The problem this site posed was one of mixed chemistry. The target was a RelE/ParE-family toxin of a type II toxin-antitoxin system, from Bacteroidota, and the sequence used may be a single domain of it. In such systems a partner antitoxin normally holds the toxin in check. The binder was a nanobody, a single antibody domain that reaches its target mainly through three loops, CDR1, CDR2 and CDR3. Nothing here was measured in a laboratory: a structure prediction model supplied the poses, and its own interface score decided whether each change counted as a gain or a loss.

Target sequence: MRYKLIIQPEVFEDIQQGIDWYNSRQKGLGKRFFNAVQHEYKTLRVNPGFQVRYDEVKCLPVKKFPYMIHYYINEESKTVVIMGVINTYLNPSIWEKRTGKIN

Starting nanobody sequence: QVQLQESGGGLVQPGGSLRLSCAASGSLLSYAKMGWYRQAPGKQREQVATIFQFGMIYYADSVKGRFTISRDNAKNTVYLQMNSLKPEDTAVYYCNARSSRGPGGGDRSWGQGTQVTVSS

Folding the sequences together gives this model.
């Protein structure tokens, strides 16, 4: 059974910020970053069960990039809600603010 | 700095349609994002729809399924197709763009706005 993905509005900005950063480092690297995130979405649709970083929030590393996808699972609706795509080394208070809206 | 010009606003009956246009002074490929905001009298400006790179698109919940953002790179223009319009959609609609140059983003620009009025 596949899960439906719902992407929170803040995530589009997270991804675009990453694209801008990687394009500033090397032409075309932003697209590689974008593709890496999209690849991880495939995993979340099939097998979202990964380590919890905050109470009910889970994290999935983005392969080859120092980013994590933050998400939670609504089993009643079979939905994975993407809360953030955050650089691993950024301030965790951003994650706490977003996760406080789950309940 | 980017120059943006909106057009296509007007008066329309509930259930009607309008298409807004935002012509940009440069190539759309140089923008990290472009989109539409709106502001009704006495309310804060709110994001309506935004097109990012690589086909990512955001819509506000209030417009999902009714509005469609698109772009025409040959004309350097972003469109907002607005269907099934409601009185609650009445506002001044603004085009906004941010360039894709450098970390932390590039310059941000706003258009002058175009009035959309939905009234019976």
């Amino acid at each position: 059974m596949r899960y439906k993905l719902i992407i929170q509005p803040e995530v589009f900005e997270d991804i675009q910020q990453g694209i801008d950063w990687y394009n500033s480092r090397q032409k075309g690297l932003g697209k590689r970053f974008f593709n890496a995130v999209q690849h991880e979405y495939k995993t979340l649709r099939v097998n979202p069960g990964f380590q919890v970083r905050y109470d009910e929030v889970k994290c999935l590393p983005v392969k080859k990039f120092p980013y994590m996808i933050h998400y939670y699972i609504n089993e009643e609706s079979k939905t994975v809600v993407i809360m953030g795509v955050i650089n691993t080394y950024l301030n965790p208070s951003i994650w706490e603010k977003r996760t406080g809206k789950i309940n | 700095q980017v120059q943006l010009q909106e057009s296509g606003g007007g008066l329309v009956q509930p259930g009607g349609s309008l298409r807004l246009s935002c012509a940009a002074s440069g190539s759309l490929l140089s923008y990290a994002k472009m989109g539409w905001y709106r502001q009704a009298p006495g309310k804060q400006r709110e994001q309506v729809a935004t097109i990012f790179q690589f086909g990512m698109i955001y819509y506000a919940d209030s417009v999902k399924g009714r509005f469609t953002i698109s772009r025409d790179n040959a004309k350097n223009t972003v469109y907002l197709q607005m269907n099934s319009l409601k009185p609650e959609d009445t506002a001044v609609y603004y085009c906004n763009a941010r360039s894709s140059r450098g970390p932390g983003g590039g310059d941000r620009s706003w258009g002058q706005g175009t009035q959309v009025t939905v009234s019976s």

Residues are numbered sequentially along each chain as shown, not by an antibody numbering scheme.

The surface to be recognized was largely helical. Hydrophobic target residues P9, F12, I15, I19, W21 and F34 offered greasy area to cover, but they were interspersed with acidic E13 and D20, basic K31, and polar Q16 and N23. A binder therefore had to bury nonpolar surface without leaving charged and polar neighbors poorly matched.

The starting nanobody met this surface mostly with CDR2. Its F52 lay against target F12, E13 and Q16; F54 against I19, G30, K31 and F34; M56 against F12, I15 and F34; and Y58 against P9 and F12. Q53 hydrogen-bonded to Q16 through both its backbone and its side chain. In CDR1, K33 formed a salt bridge with E13, while A32 touched Q16. In CDR3, R98 formed a salt bridge with D20, and P103 contacted W21 and S24. This design was the first incumbent, and each round tested replacements on whichever design was the incumbent at the time.

The first round made two replacements, K33V in CDR1 and R101S in CDR3, written here as K33→V and R101→S. The pair ranked higher than the incumbent and was carried forward. K33 had been paired with target E13; V33 instead rested against Q16. Neither R101 nor S101 held a steady contact. Meanwhile the binder's R98 switched its salt bridge from D20 to E13, and A32 and Q53 lost packing against Q16, although Q53 kept its hydrogen bonds there. One plausible reading is that removing the positive charge of K33 left E13 free to pair with R98, but the two replacements were not separated.

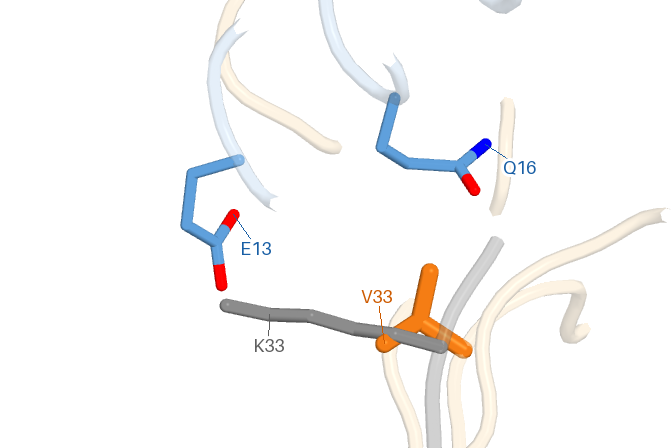
Close-up of K33→V, with the old side chain in gray, the new one in orange and target residues E13 and Q16 in blue. These views use one predicted model apiece and draw its polar contacts as dashes; only those that persist from model to model count as bonds in the text.

The next round combined A32→I in CDR1, Y58→F in CDR2 and G102→S in CDR3. The trio was predicted to weaken binding severely, and the incumbent stayed. Y58 had been lying against target P9 and F12, while A32 and G102 made only marginal contact with Q16 and D20. The model offered no reliable placement for the new side chains. Y58→F removes only a hydroxyl group, for which no hydrogen bond had been seen, so the contacts do not explain the size of the loss or show which replacement caused it.

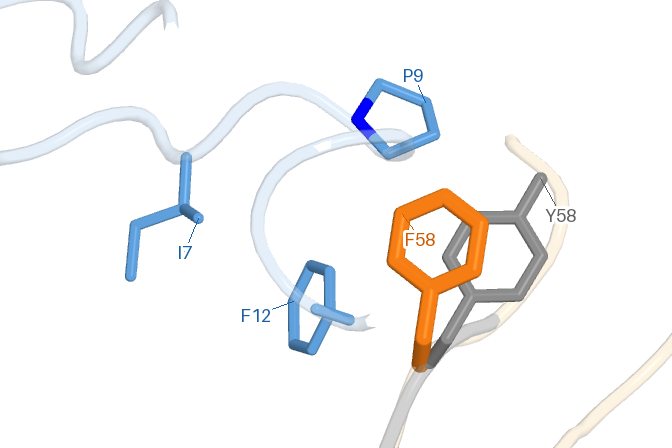
Close-up of Y58→F laid onto the earlier design's pose, with target residues I7, P9 and F12.

Two replacements followed, Y58→D in CDR2 and R98→L in CDR3. Together they ranked far lower, so neither was kept. Y58 had covered target P9 and F12, and R98 had held the salt bridge to E13. With both changed, the predicted interface could no longer be trusted. The likely reason is a double mismatch: a charged aspartate facing nonpolar residues, and a leucine unable to pair with acidic E13. The round does not say which mattered more.

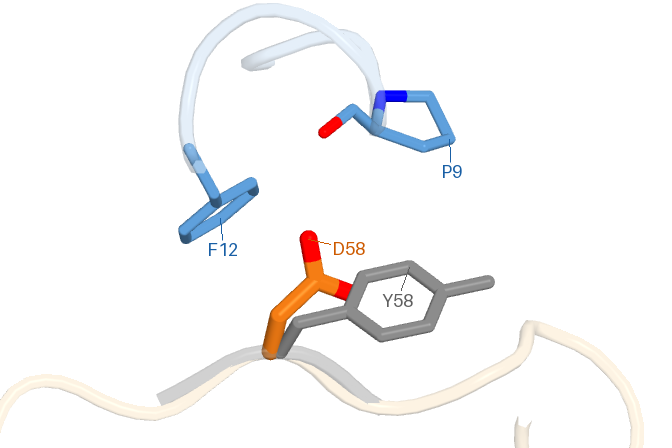
Close-up of Y58→D laid onto the earlier design's pose, with target residues P9 and F12.

A single replacement came next: F52→M in CDR2. It was predicted to destabilize the complex strongly, and F52 was retained. The phenylalanine had been set against target F12, E13 and Q16, and no dependable arrangement emerged for the methionine. Since methionine is also hydrophobic, greasiness alone was apparently not enough at this position; the loss of the aromatic ring is the probable cause.

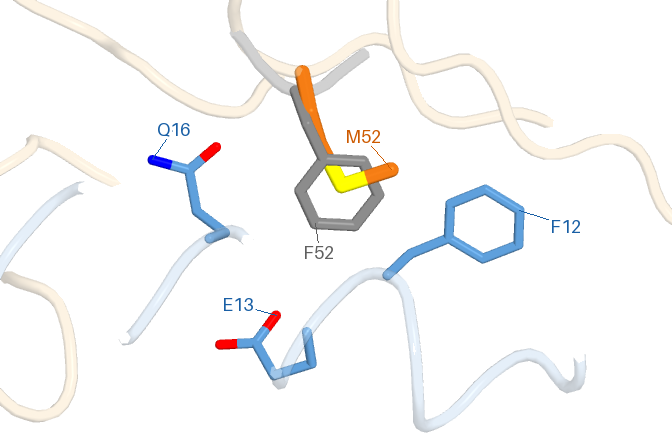
Close-up of F52→M, with target residues F12, E13 and Q16.

Another lone CDR2 replacement, F54→Y, was then tried. It ranked better than the incumbent and took its place. Y54 kept every contact F54 had made, with target I19, G30, K31 and F34, and added a hydrogen bond to N23. Q53 also regained packing against Q16. Tyrosine keeps the aromatic ring and adds a polar hydroxyl, which probably suited a pocket edge where a polar residue sits beside nonpolar ones. Because nothing else was changed, this gain can be assigned to position 54.

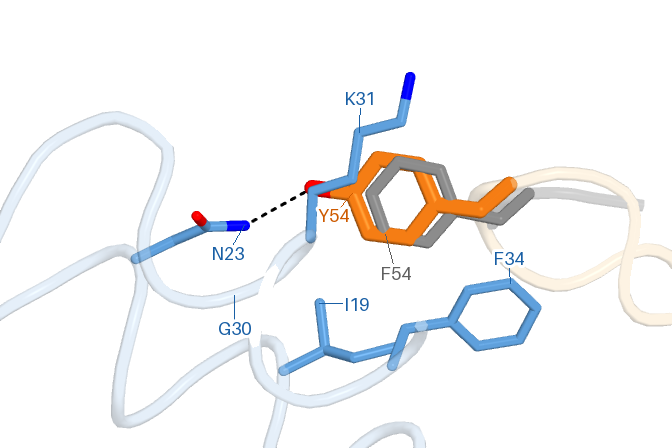
Close-up of F54→Y, with target residues I19, N23, G30, K31 and F34.

The following round joined V33→W in CDR1 with Y54→F and M56→A in CDR2. The combination was expected to hurt binding badly, and the incumbent was unchanged. V33 had rested against target Q16, Y54 had made its broad contact plus the N23 hydrogen bond, and M56 had covered F12, I15 and F34. None of these interactions could be confirmed afterward. F54 had been tolerated in an earlier incumbent, so the severity more likely came from the bulky tryptophan, the shortened alanine, or both.

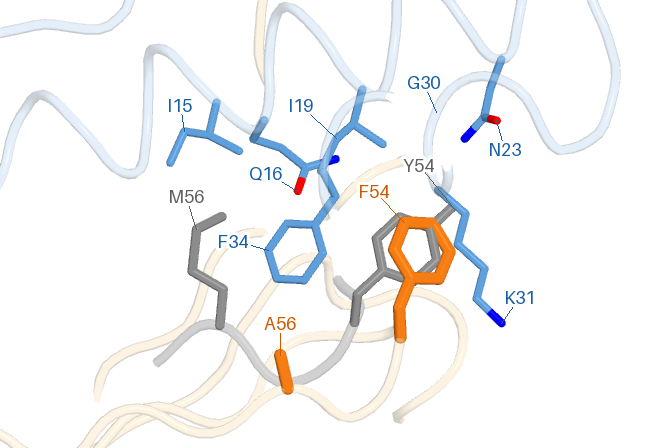
Close-up of Y54→F and M56→A, with target residues I15, Q16, I19, N23, G30, K31 and F34.

Next, F52→L and Y54→K were introduced together in CDR2. This design ranked far worse and was dropped. F52 had lain over target F12, E13 and Q16, while Y54 had spanned I19, G30, K31 and F34 and hydrogen-bonded to N23. The model lost confidence in the whole arrangement. Both aromatic rings were gone, and the new lysine would have placed a positive charge near the target's own K31, a likely source of repulsion, though the two effects cannot be divided.

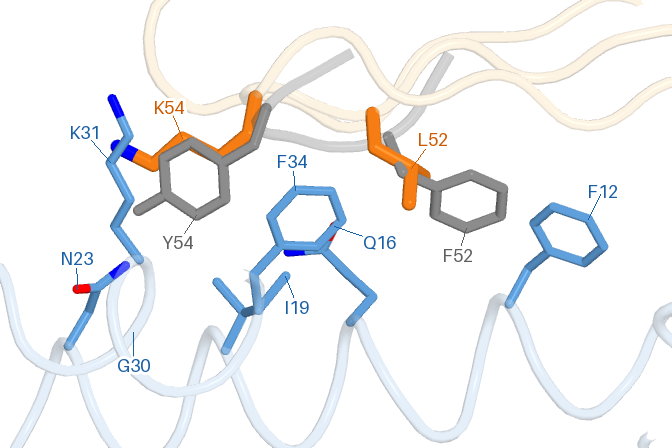
Close-up of Y54→K and F52→L laid onto the earlier design's pose, with target residues F12, Q16, I19, N23, G30, K31 and F34.

The same two positions were changed again, this time with F52→Q and Y54→H. The pair was predicted to weaken binding by a large margin, leaving the incumbent in place. Against target F12, the polar glutamine replaced a hydrophobic ring; beside I19 and F34, the smaller, more polar histidine replaced tyrosine. No credible pose supported either newcomer. Reduced nonpolar coverage is a reasonable explanation, but the separate contributions remain unknown.

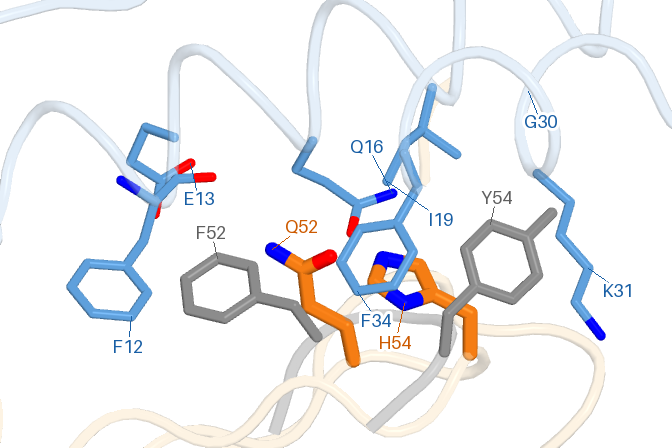
Close-up of Y54→H and F52→Q laid onto the earlier design's pose, with target residues F12, E13, Q16, I19, G30, K31 and F34.

One replacement was then made alone, F52→I. It ranked lower, a plain loss rather than a collapse, and was not kept. I52 still touched target F12 and Q16 but exchanged E13 for I15. Other binder residues gained contacts: A32 with Q16, Q53 with I19, and M56 with I7. These additions did not compensate. An aliphatic side chain could evidently occupy the site, but it was probably a poorer match than the flat aromatic ring of phenylalanine.

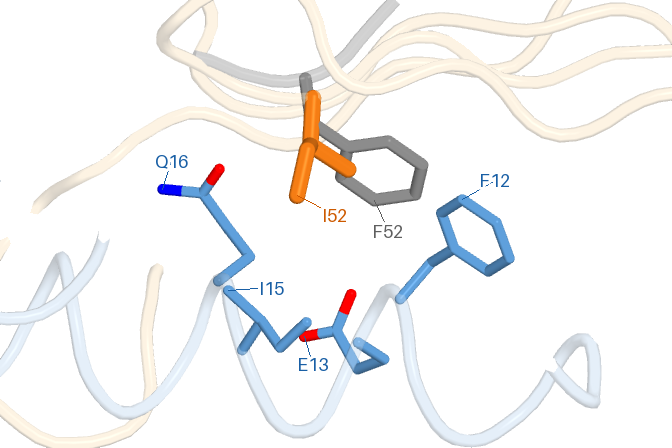
Close-up of F52→I, with target residues F12, E13, I15 and Q16.

F52→Q returned in the following round, now accompanied by Y54→D. The two were predicted to destabilize the complex greatly, so the incumbent held. F52's coverage of target F12, E13 and Q16 and Y54's contacts with I19, G30, K31, F34 and N23 were no longer reliably modelled. Aspartate might have been attracted to the positive charge of K31, yet any such benefit did not rescue the design. Placing polar and charged groups where two aromatic rings had been is the likely weakness.

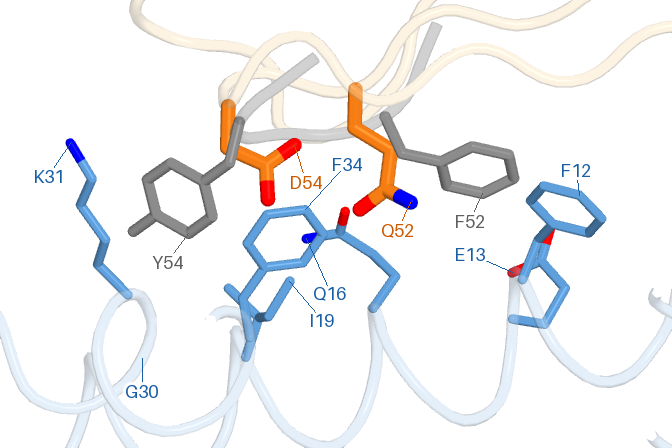
Close-up of Y54→D and F52→Q laid onto the earlier design's pose, with target residues F12, E13, Q16, I19, G30, K31 and F34.

A CDR2 trio came next: F52→V, Y54→M and I57→L. It ranked far below the incumbent and went no further. I57 had made only slight contact with target F12, so positions 52 and 54 had carried most of the interface being altered. All three new residues were hydrophobic, but the set contained no aromatic ring and could not reproduce Y54's hydrogen bond to N23. That may account for the failure, although no replacement was tested separately.

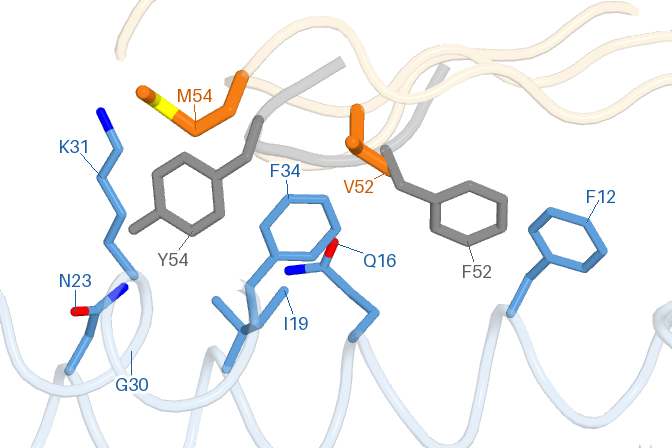
Close-up of Y54→M and F52→V laid onto the earlier design's pose, with target residues F12, Q16, I19, N23, G30, K31 and F34.

The next design carried F52→W and Y54→R in CDR2 with S101→G in CDR3. It was expected to hurt binding severely, and the incumbent remained. W52 kept an aromatic character opposite target F12, E13 and Q16, but it was larger than phenylalanine. R54 brought a positive charge close to K31, and S101 had made only faint contact with D20. The model found no convincing placement. Excess size at 52 and like charges at 54 are both possible reasons, and this round cannot choose between them.

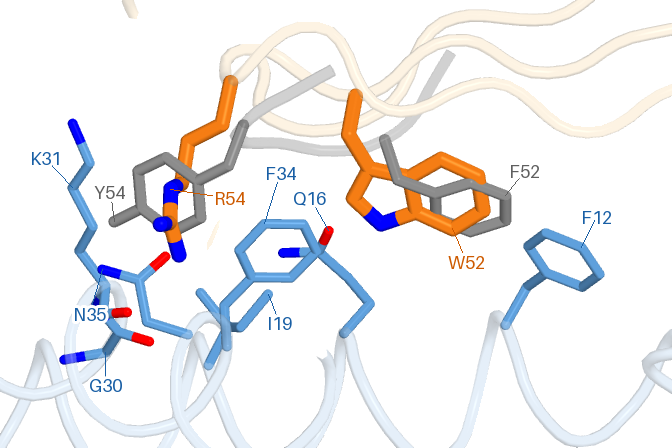
Close-up of F52→W and Y54→R laid onto the earlier design's pose, with target residues F12, Q16, I19, G30, K31, F34 and N35.

Three replacements were then combined: Y54→V and M56→N in CDR2, and S100→M in CDR3. The result ranked much worse, so all three were discarded. Y54 had joined nonpolar contact to a hydrogen bond with target N23, M56 had covered F12, I15 and F34, and S100 had lightly touched D20. Their successors received no trustworthy positions. Valine is smaller than tyrosine and asparagine more polar than methionine, so lost hydrophobic coverage is likely, with no single replacement identifiable as the cause.

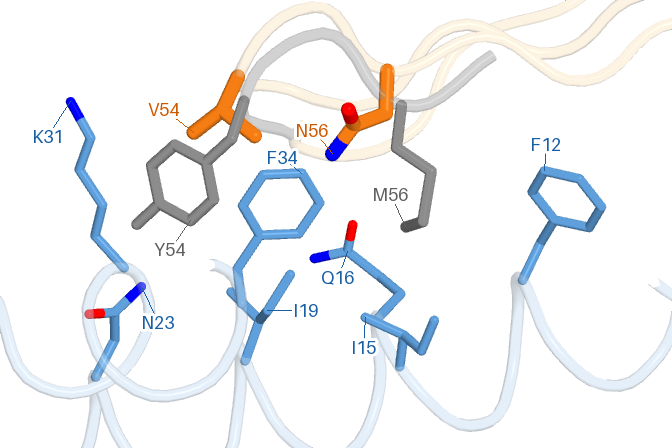
Close-up of Y54→V and M56→N laid onto the earlier design's pose, with target residues F12, I15, Q16, I19, N23, K31 and F34.

The following round brought together F52→Y and Q53→S in CDR2 with S100→P in CDR3. The trio ranked higher and became the incumbent. Y52 preserved the contacts with target F12, E13 and Q16 and gained a hydrogen bond to E13. S53 kept both the backbone and side-chain hydrogen bonds to Q16, while its packing moved from Q16 to I19. P100 settled against D20, where S100 had made little contact, and the side chain of Y54 gained a hydrogen bond to the backbone of K31. Added polar contacts without loss of the ring at 52 probably helped, but the credit belongs to the trio as a whole.

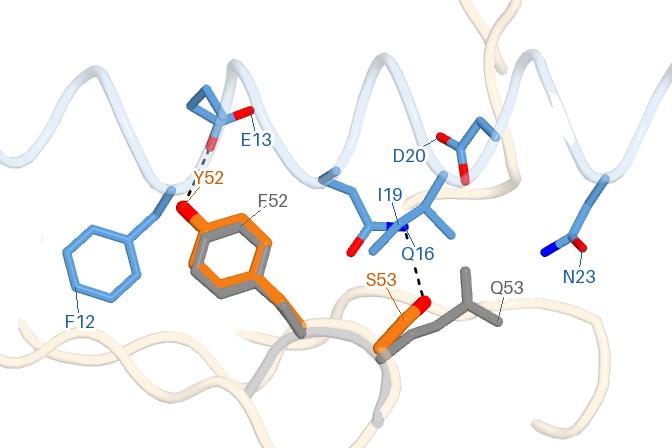
Close-up of F52→Y and Q53→S, with target residues F12, E13, Q16, I19, D20 and N23.

On this new incumbent, Y52→E and Y58→R were tried together. They were predicted to weaken binding drastically and were rejected. Y52 had combined aromatic contact with a hydrogen bond to target E13, and Y58 had lain against P9 and F12. The altered interface was not modelled with confidence. Glutamate at 52 would have faced another negative charge at E13, and arginine at 58 would have faced nonpolar residues; either could have contributed.

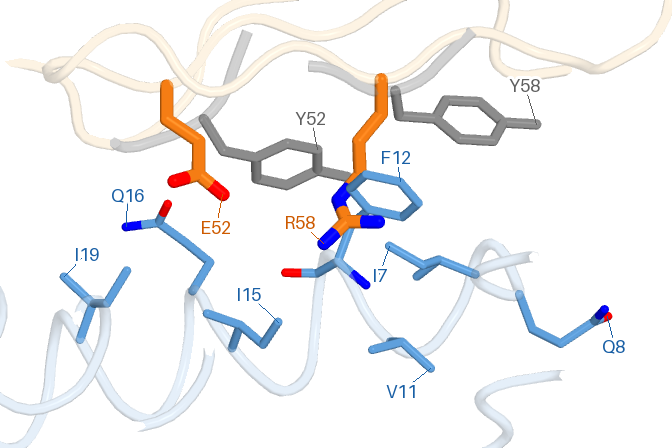
Close-up of Y52→E and Y58→R laid onto the earlier design's pose, with target residues I7, Q8, V11, F12, I15, Q16 and I19.

The next round made V33→K in CDR1 and S101→R in CDR3, restoring the residues the starting design had held at both positions. The pair ranked far lower, and V33 and S101 were kept. Here contacts were still visible: K33 formed a salt bridge with target E13, but V33's contact with Q16 was gone. The hydrogen bond from S101's backbone to D20 also disappeared, leaving R101 with only a glancing contact. An extra salt bridge therefore did not secure a better rank, perhaps because R98 in the incumbent already paired with E13.

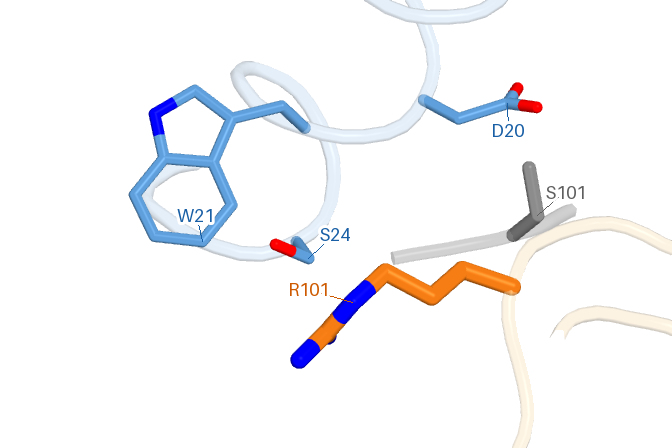
Close-up of S101→R, with target residues D20, W21 and S24.

Y52→N was tested alone after that. It ranked worse, though without a collapse, and Y52 stayed. N52 hydrogen-bonded to target Q16 but lost the tyrosine's packing against F12, E13 and Q16 and its hydrogen bond to E13. V33 and T50 moved into contact with F12, while S53 lost both hydrogen bonds to Q16 and its packing on I19. A small polar side chain probably could not replace the aromatic surface, even with another hydrogen bond available.

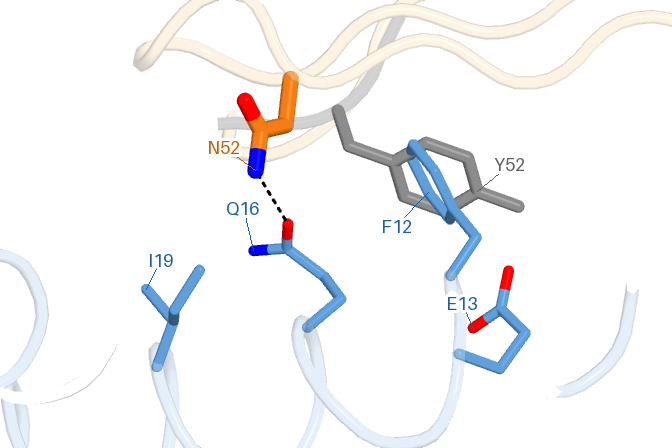
Close-up of Y52→N, with target residues F12, E13, Q16 and I19.

Another single replacement, Y52→M, then put a flexible hydrophobic side chain at the same position. It too was predicted to weaken binding, by a plain margin, and was not adopted. M52 retained contact with target F12 and Q16 but lost both its packing and its hydrogen bond with E13. M56 gained contact with Q16, which did not make up the difference. The result again favored a residue that could offer both an aromatic ring and a polar group.

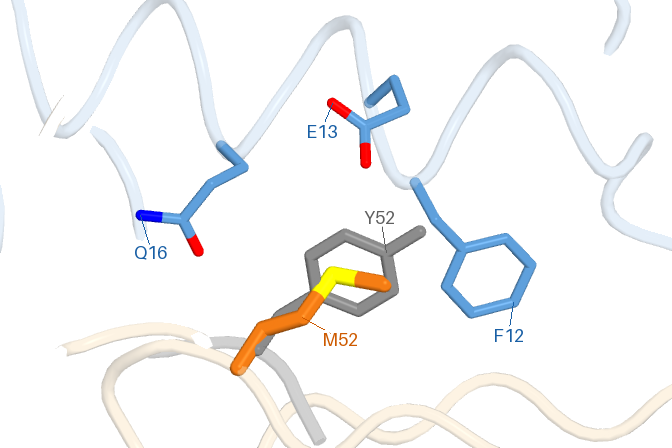
Close-up of Y52→M, with target residues F12, E13 and Q16.

With the rounds complete, the best design was the one that had brought in Y52, S53 and P100, on top of the earlier V33, S101 and Y54. It ranked far higher than the starting nanobody, and its interface was predicted with confidence. Whether it binds in reality remains unknown.

Final nanobody sequence: QVQLQESGGGLVQPGGSLRLSCAASGSLLSYAVMGWYRQAPGKQREQVATIYSYGMIYYADSVKGRFTISRDNAKNTVYLQMNSLKPEDTAVYYCNARSPSGPGGGDRSWGQGTQVTVSS

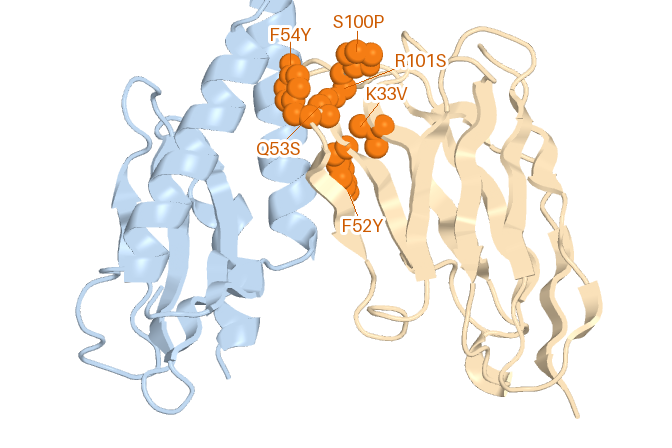
The whole final complex, with the target in pale blue, the binder in pale orange and the side chains that differ from the start as orange spheres.

The predictions favored a binder that met this helical surface with a CDR2 rich in aromatic and hydrophobic side chains, supported by a few well-placed polar contacts. Position 52 gave the clearest lesson. An aromatic residue was favored there, with tyrosine contacting target F12, E13 and Q16 and hydrogen-bonding to E13. Isoleucine, methionine and asparagine all ranked lower when tested alone. Tryptophan failed only in company, so its own effect is uncertain.

Position 54 also favored tyrosine, whose ring covered I19, G30, K31 and F34 while its hydroxyl allowed polar contact with N23. The step from phenylalanine was a clean, isolated gain. Lysine, arginine, histidine, aspartate, methionine and valine all appeared in failed combinations, which argues for caution rather than a firm verdict on each.

M56 and Y58 supplied further nonpolar contact, M56 with F12, I15 and F34, and Y58 with P9 and F12. Every design that altered either one fell sharply, but always alongside other replacements, so keeping them is the safer course rather than a proven need. At position 53, serine preserved the hydrogen bonds to Q16, though its own share in the gain is unknown.

Around the edge, the predictions favored one basic residue, R98, paired with E13, together with a small hydrophobic V33 against Q16. P100 and S101 lay near D20, S101 through its backbone. Lysine at 33 and arginine at 101 were disfavored as a pair, both when removed and when restored, but neither was judged alone. For this target, then, the features to avoid are the loss of aromatic surface at 52, polar or charged replacements across the CDR2 contact with F12, I19 and F34, and the assumption that one more salt bridge or hydrogen bond will repay lost packing.